Biochemist: The site on phosphopantetheine adenylyltransferase mixes greasy side chains, charged groups and strands whose backbones need hydrogen bonds. How does a 92-residue minibinder satisfy all three?

The target: MLTFDPFTYGHRDVLERALRVFDRVEVTVGVNIEKDTLFSTEERTDLIQRCTEDLDGVRVVAHEGLIVDRARDTGAAALVRGLRQVSDFDAEFRMAFANRKLAPELETVFFMTSEEYALISSSMVRDAHRWEGDVSKFVPPPVVEALKQKKSHRA

The starting binder: SPLDPVLLVFLPGRDPNDPEGNHRLSDDRVRRRVGDDPIIVARVVPAEDDPGELVVKVPIFPRPAARAEAERIAREIRAIARRKGIRSEVTV

Co-folded model of the target and the binder:
Amino acid sequence: MLTFDPFTYGHRDVLERALRVFDRVEVTVGVNIEKDTLFSTEERTDLIQRCTEDLDGVRVVAHEGLIVDRARDTGAAALVRGLRQVSDFDAEFRMAFANRKLAPELETVFFMTSEEYALISSSMVRDAHRWEGDVSKFVPPPVVEALKQKKSHRA
Amino acid sequence: SPLDPVLLVFLPGRDPNDPEGNHRLSDDRVRRRVGDDPIIVARVVPAEDDPGELVVKVPIFPRPAARAEAERIAREIRAIARRKGIRSEVTV
């Protein structure tokens, strides 16, 4: 599943594809009470905003609680999930069902990433960073800079 | 994390080419916006004949250059839906 920890060119691809279909897109960043992410909610929100400031129609919002409540409060037409490969649909399906039980009118739409970005994941970026690899081909420049600021003693 | 970031998407106001106008995605709006790329590969929506039941709609509307890929993706998604006991239908 996509966590935006960190935001990658794969995530940007899905966002750009969503903007081809929809005029406005909100990237909703969940407030994570678990403390094992590389970037905090505030850091992830700031990075996504920096990485998308060149795109019209995008807003980035931190939200505490259920995404279906946010969708209802904002009048969202749908919830969008990106797939890197078709097998991802199997796992994503459970969340769509759970959200349906909570918000019967909420539609879930699945977008496929382009082949160019299908192998990029946040976990791959985190692993490359852990071994001091160059990630500039996988994440936008604000994320590259933010990763440089993360040191081993934080872990 | 169960609260990982997701995209919420919004439709514009009334569309001149959709005079009934709604704030929901429709098959016609998808076709007009997507073109030849199988961007949207599945939609999970309430069934029209039983709103308590879900249907997986699988769009196949690309031009010939991308049709084989769209059909392959559709077959795989429909196989997953079938294993889970969920209705699916192809849309054009």

Structural biologist: Every structure and binding outcome here is computed, not measured. Each variant is compared with the parent, the best design so far.

Biochemist: Is binding predicted to improve with L11->V + I40->Y + E69->R?

Structural biologist: No, it worsens. Binder Y40 settles against target V109 and F111, and R69 removes a like-charge pairing with target E115. However, the shorter V11 loses target A77, which may offset those gains.

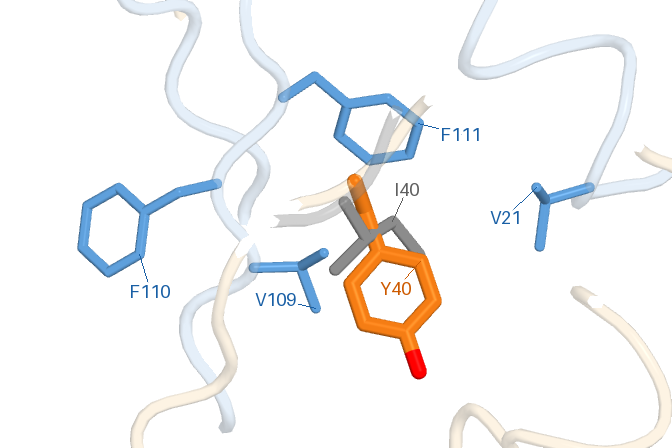
Binder I40->Y, old side chain gray and new orange, beside target V109, F110 and F111 in blue. The close-ups each come from a single predicted structure, whose polar contacts are dashed; the text counts only contacts that most of the models share.

Biochemist: Up, down or flat: where does V9->I + R33->D send predicted binding?

Structural biologist: Down. Binder R33 forms a salt bridge with target D23, which aspartate cannot replace. Binder I9 keeps its backbone hydrogen bonds but loses packing against target V25 and A78. Either substitution could be responsible.

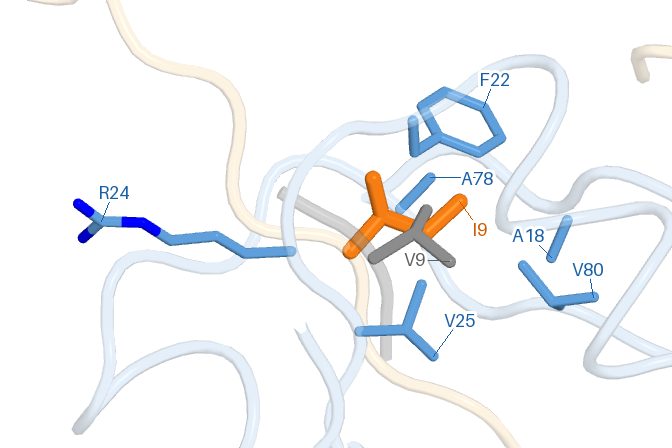
Binder V9->I among target F22, V25, A78 and V80.

Biochemist: Should I expect R43->K + I86->E to leave binding intact?

Structural biologist: Expect a change for the worse. Binder K43, though still positive, loses the salt bridge to target E107. Binder E86 loses target F93 and puts a charge against target F97, probably a poor match.

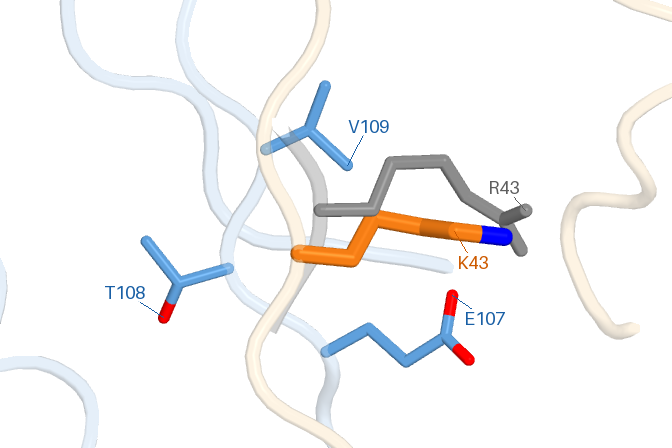
Binder R43->K near target E107, T108 and V109.

Biochemist: Does I39->Y + V45->Y bind better in the prediction?

Structural biologist: No, worse. Binder Y39 adds a backbone hydrogen bond to target M112, and Y45 still meets target E107. Elsewhere, binder A42 and L54 lose packing against target F110 and F97, perhaps the price of fitting larger rings.

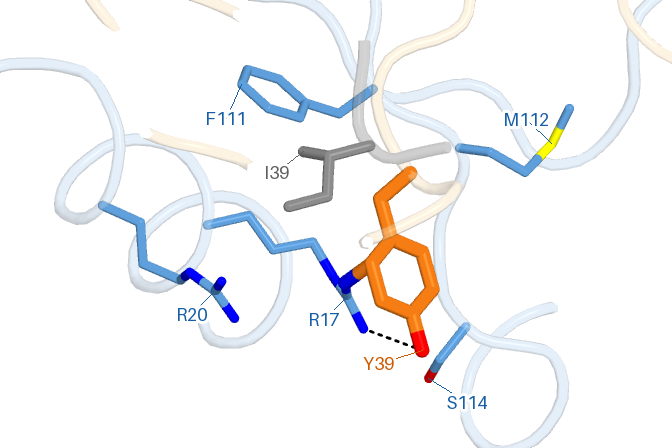
Binder I39->Y beside target R17, F111 and M112.

Biochemist: Which way does modelled binding go with V6->I + F10->Y + L11->M?

Structural biologist: It stays flat, so the parent stands. Binder Y10 gains hydrogen bonds to target R59 and T74, while I6 loses its backbone bond to target T28 and M11 loses target A77. Gains and losses may cancel.

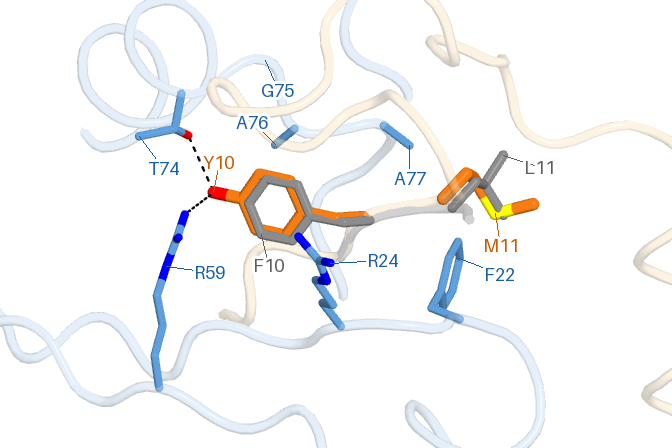
Binder F10->Y + L11->M with target F22, R59, T74 and A77.

Biochemist: Would I39->W + G52->F + K84->H change predicted binding?

Structural biologist: Yes, for the worse. Binder W39 leaves target R17 and F111 for V21, and H84 trades the salt bridge with target D90 for a hydrogen bond. Binder F52 reaches target F97, apparently without compensating.

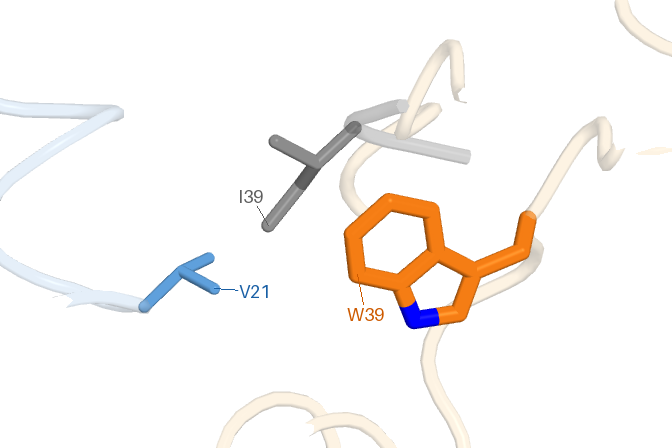
Binder I39->W near target V21, with the old binder laid onto the new pose.

Biochemist: Is L7->F + F10->Y + V44->L expected to bind better?

Structural biologist: No, about the same, and it is not kept. Binder F7 adds target F4 and V14, L44 adds target F93 and F110, and Y10 again bonds to target R59 and T74. Binder V34 loses its backbone bond to target R20, but the contacts don't fully explain the tie.

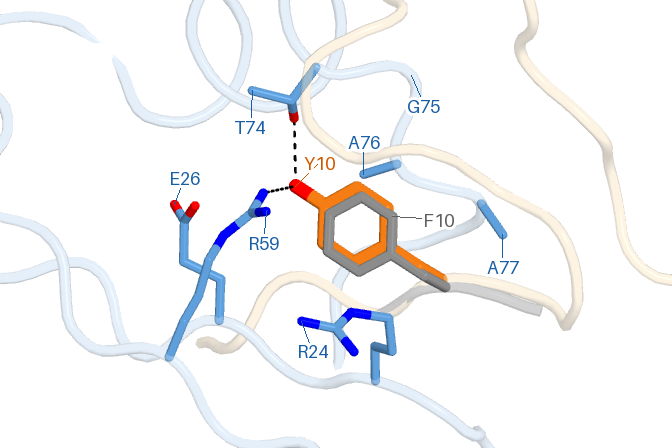
Binder F10->Y beside target R24, R59 and T74.

Biochemist: Up, down or flat for F10->Q + R43->Y?

Structural biologist: Down, as modelled. Binder Q10 bonds to the backbone of target T74 but gives up most of the ring's broad packing. Neutral Y43 cannot keep the salt bridge to target E107.

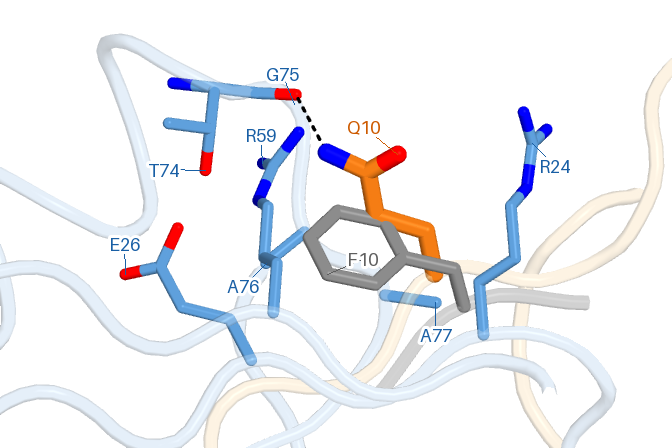
Binder F10->Q among target R24, E26, T74 and A76.

Biochemist: Should V9->I + L25->G leave binding intact, or change it?

Structural biologist: Predicted binding becomes far worse. Binder I9 keeps its contacts, but G25 and L11 both lose target F22, and F10 loses a backbone bond to target D23. Glycine removes a hydrophobic side chain and may also loosen the binder's first helix.

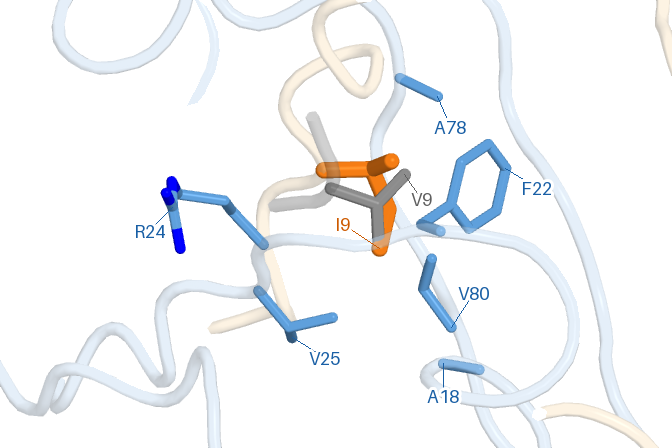
Binder V9->I with target F22, V25, A78 and V80.

Biochemist: Does F10->D + E76->R improve computed binding?

Structural biologist: No, it weakens it. Binder R76 still rests against target V86, whereas D10 retains only a backbone bond to target R24. Losing the ring looks the likelier cause, though it isn't isolated.

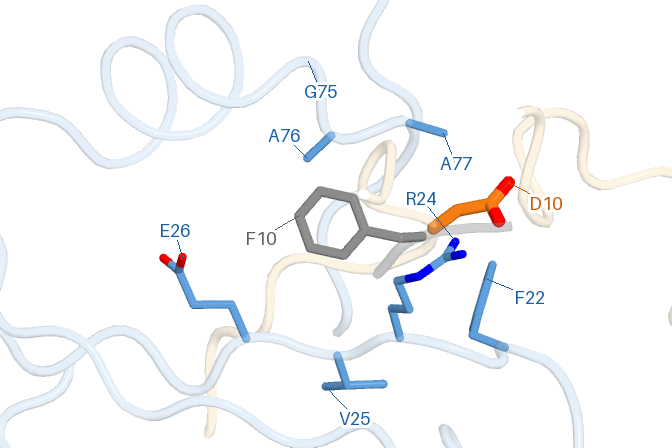
Binder F10->D near target R24, E26 and A76.

Biochemist: Where does D4->E + L8->V + I39->Y take predicted binding?

Structural biologist: Down. The pose shifts: binder position 8 leaves target I67, A71 and L79 for F22, V25 and V80, previously binder V9's partners, suggesting that the first strand slips. Binder E4 loses target T3, while Y39 keeps its neighbors.

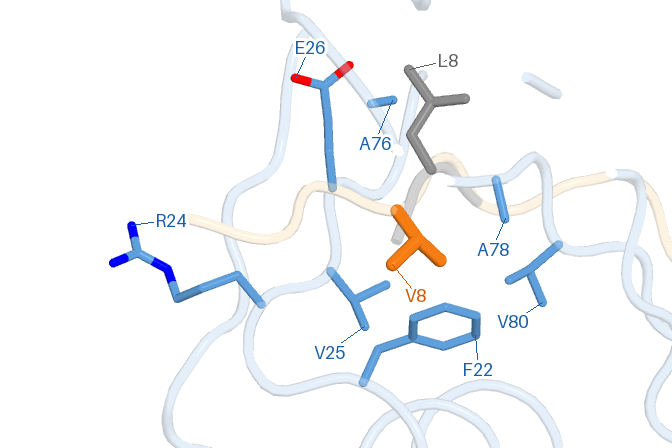
Binder L8->V with target F22, V25, E26 and V80.

Biochemist: Should I expect L25->M + L54->V + E69->D to alter binding?

Structural biologist: Yes, the prediction worsens. Binder M25 keeps target F22 and adds E107, V54 keeps target F97 and R100, and D69 no longer sits near target E115. Beyond binder V34 losing its bond to target R20, the contacts offer little explanation.

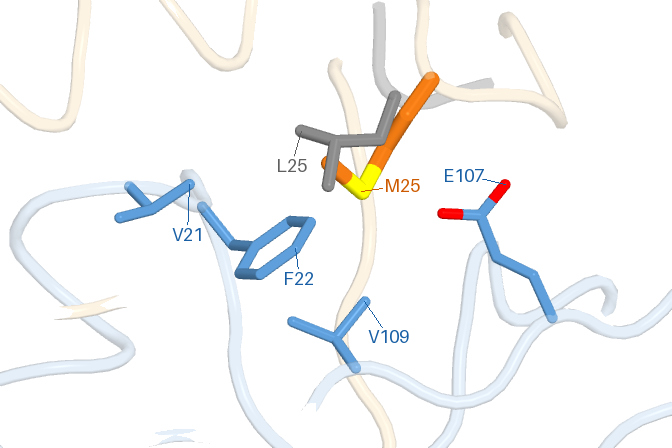
Binder L25->M beside target F22, E107 and V109.

Biochemist: Is binding predicted to be better with L3->F + L7->F + K84->Q?

Structural biologist: Yes, far better, and this becomes the parent. Binder F7 keeps target L15, V25, V27 and V80 and adds F4 and V14, apparently filling that hydrophobic pocket more fully. Binder Q84, on the second helix, replaces the salt bridge to target D90 with side-chain and backbone hydrogen bonds and removes a positive charge near target R94. Binder F3 only grazes target R81. Since L7->F also appears in a flat variant, the credit belongs to the combination.

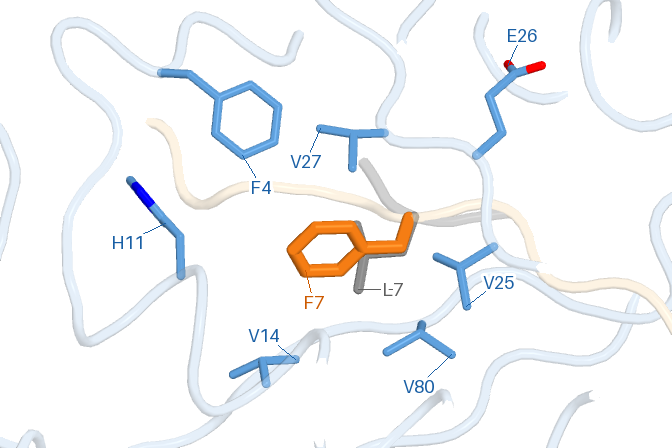
Binder L7->F among target F4, V14, V25, V27 and V80.

Biochemist: On that parent, is P5->D + A42->L + E76->R up, down or flat?

Structural biologist: Down, by prediction. Binder D5 hydrogen-bonds to target T3, F4 and H11, L42 gains packing against target F89 and F110, and R76 keeps target V86. But binder I39 loses target R17 and M112, and I40 loses target V109, so the second strand may be displaced.

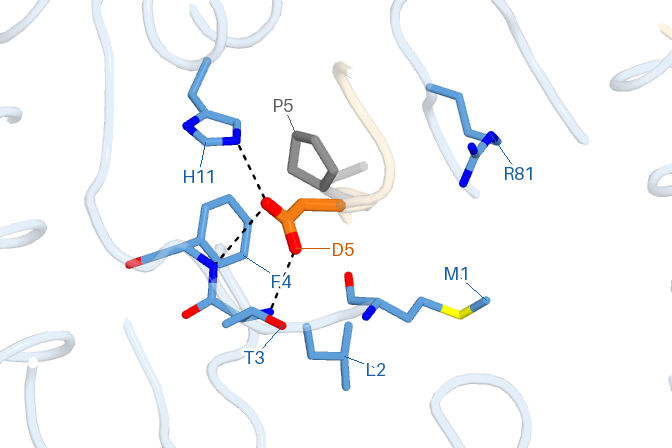
Binder P5->D near target T3, F4, H11 and R81.

Biochemist: Would P2->N + S26->L leave modelled binding intact?

Structural biologist: It changes it for the better, and both are kept. Neither original residue has a steady target contact. Now binder N2, in the opening loop, meets target S121, and L26, on the first helix, lies against target F22, E107 and V109. Covering that largely hydrophobic patch plausibly helps, though the two effects can't be separated.

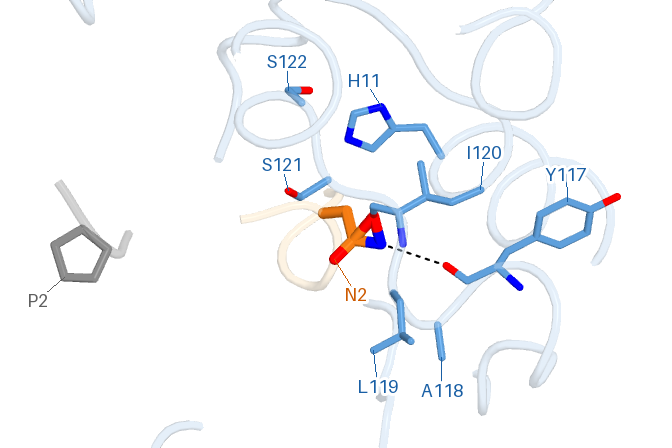
Binder P2->N near target I120 and S121, with the old binder laid onto the new pose.

Biochemist: Which design comes out best overall?

Structural biologist: The one carrying P2->N + L3->F + L7->F + S26->L + K84->Q. It is predicted to bind far better than the start, with a confidently modelled interface.

Its sequence: SNFDPVFLVFLPGRDPNDPEGNHRLLDDRVRRRVGDDPIIVARVVPAEDDPGELVVKVPIFPRPAARAEAERIAREIRAIARRQGIRSEVTV

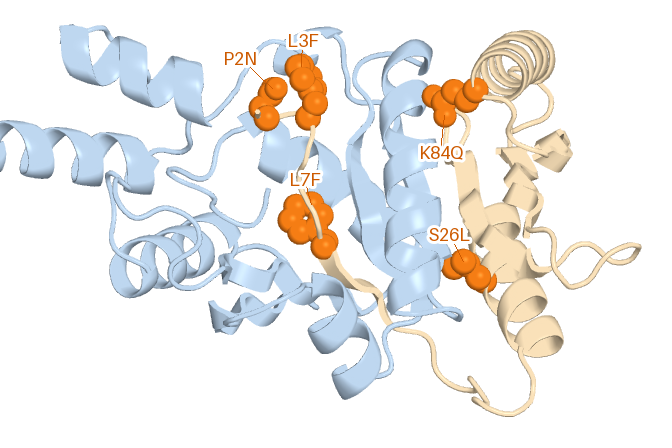
The final complex, target pale blue and binder pale orange, with side chains that differ from the start as orange spheres.

Biochemist: So what does this target want from a binder?

Structural biologist: The predictions favor paired backbones surrounded by hydrophobic packing. Binder F7, L8, V9 and an aromatic residue at 10 line the first strand, while I40 and A42 in the second pair with target F110 and T108. Binder L11 and L26 cover target F22, and binder L54, V56, I77, I80 and I86 cover target F89, F93 and F97.

Among polar positions, they favor binder arginines at 33 and 43, facing target D23 and E107, and a neutral hydrogen-bonding residue at 84, facing target D90. With the caution that every substitution comes in company, they disfavor shrinking binder position 8, removing the ring at 10, glycine at 25, large aromatics at 39 and a negative charge at 86.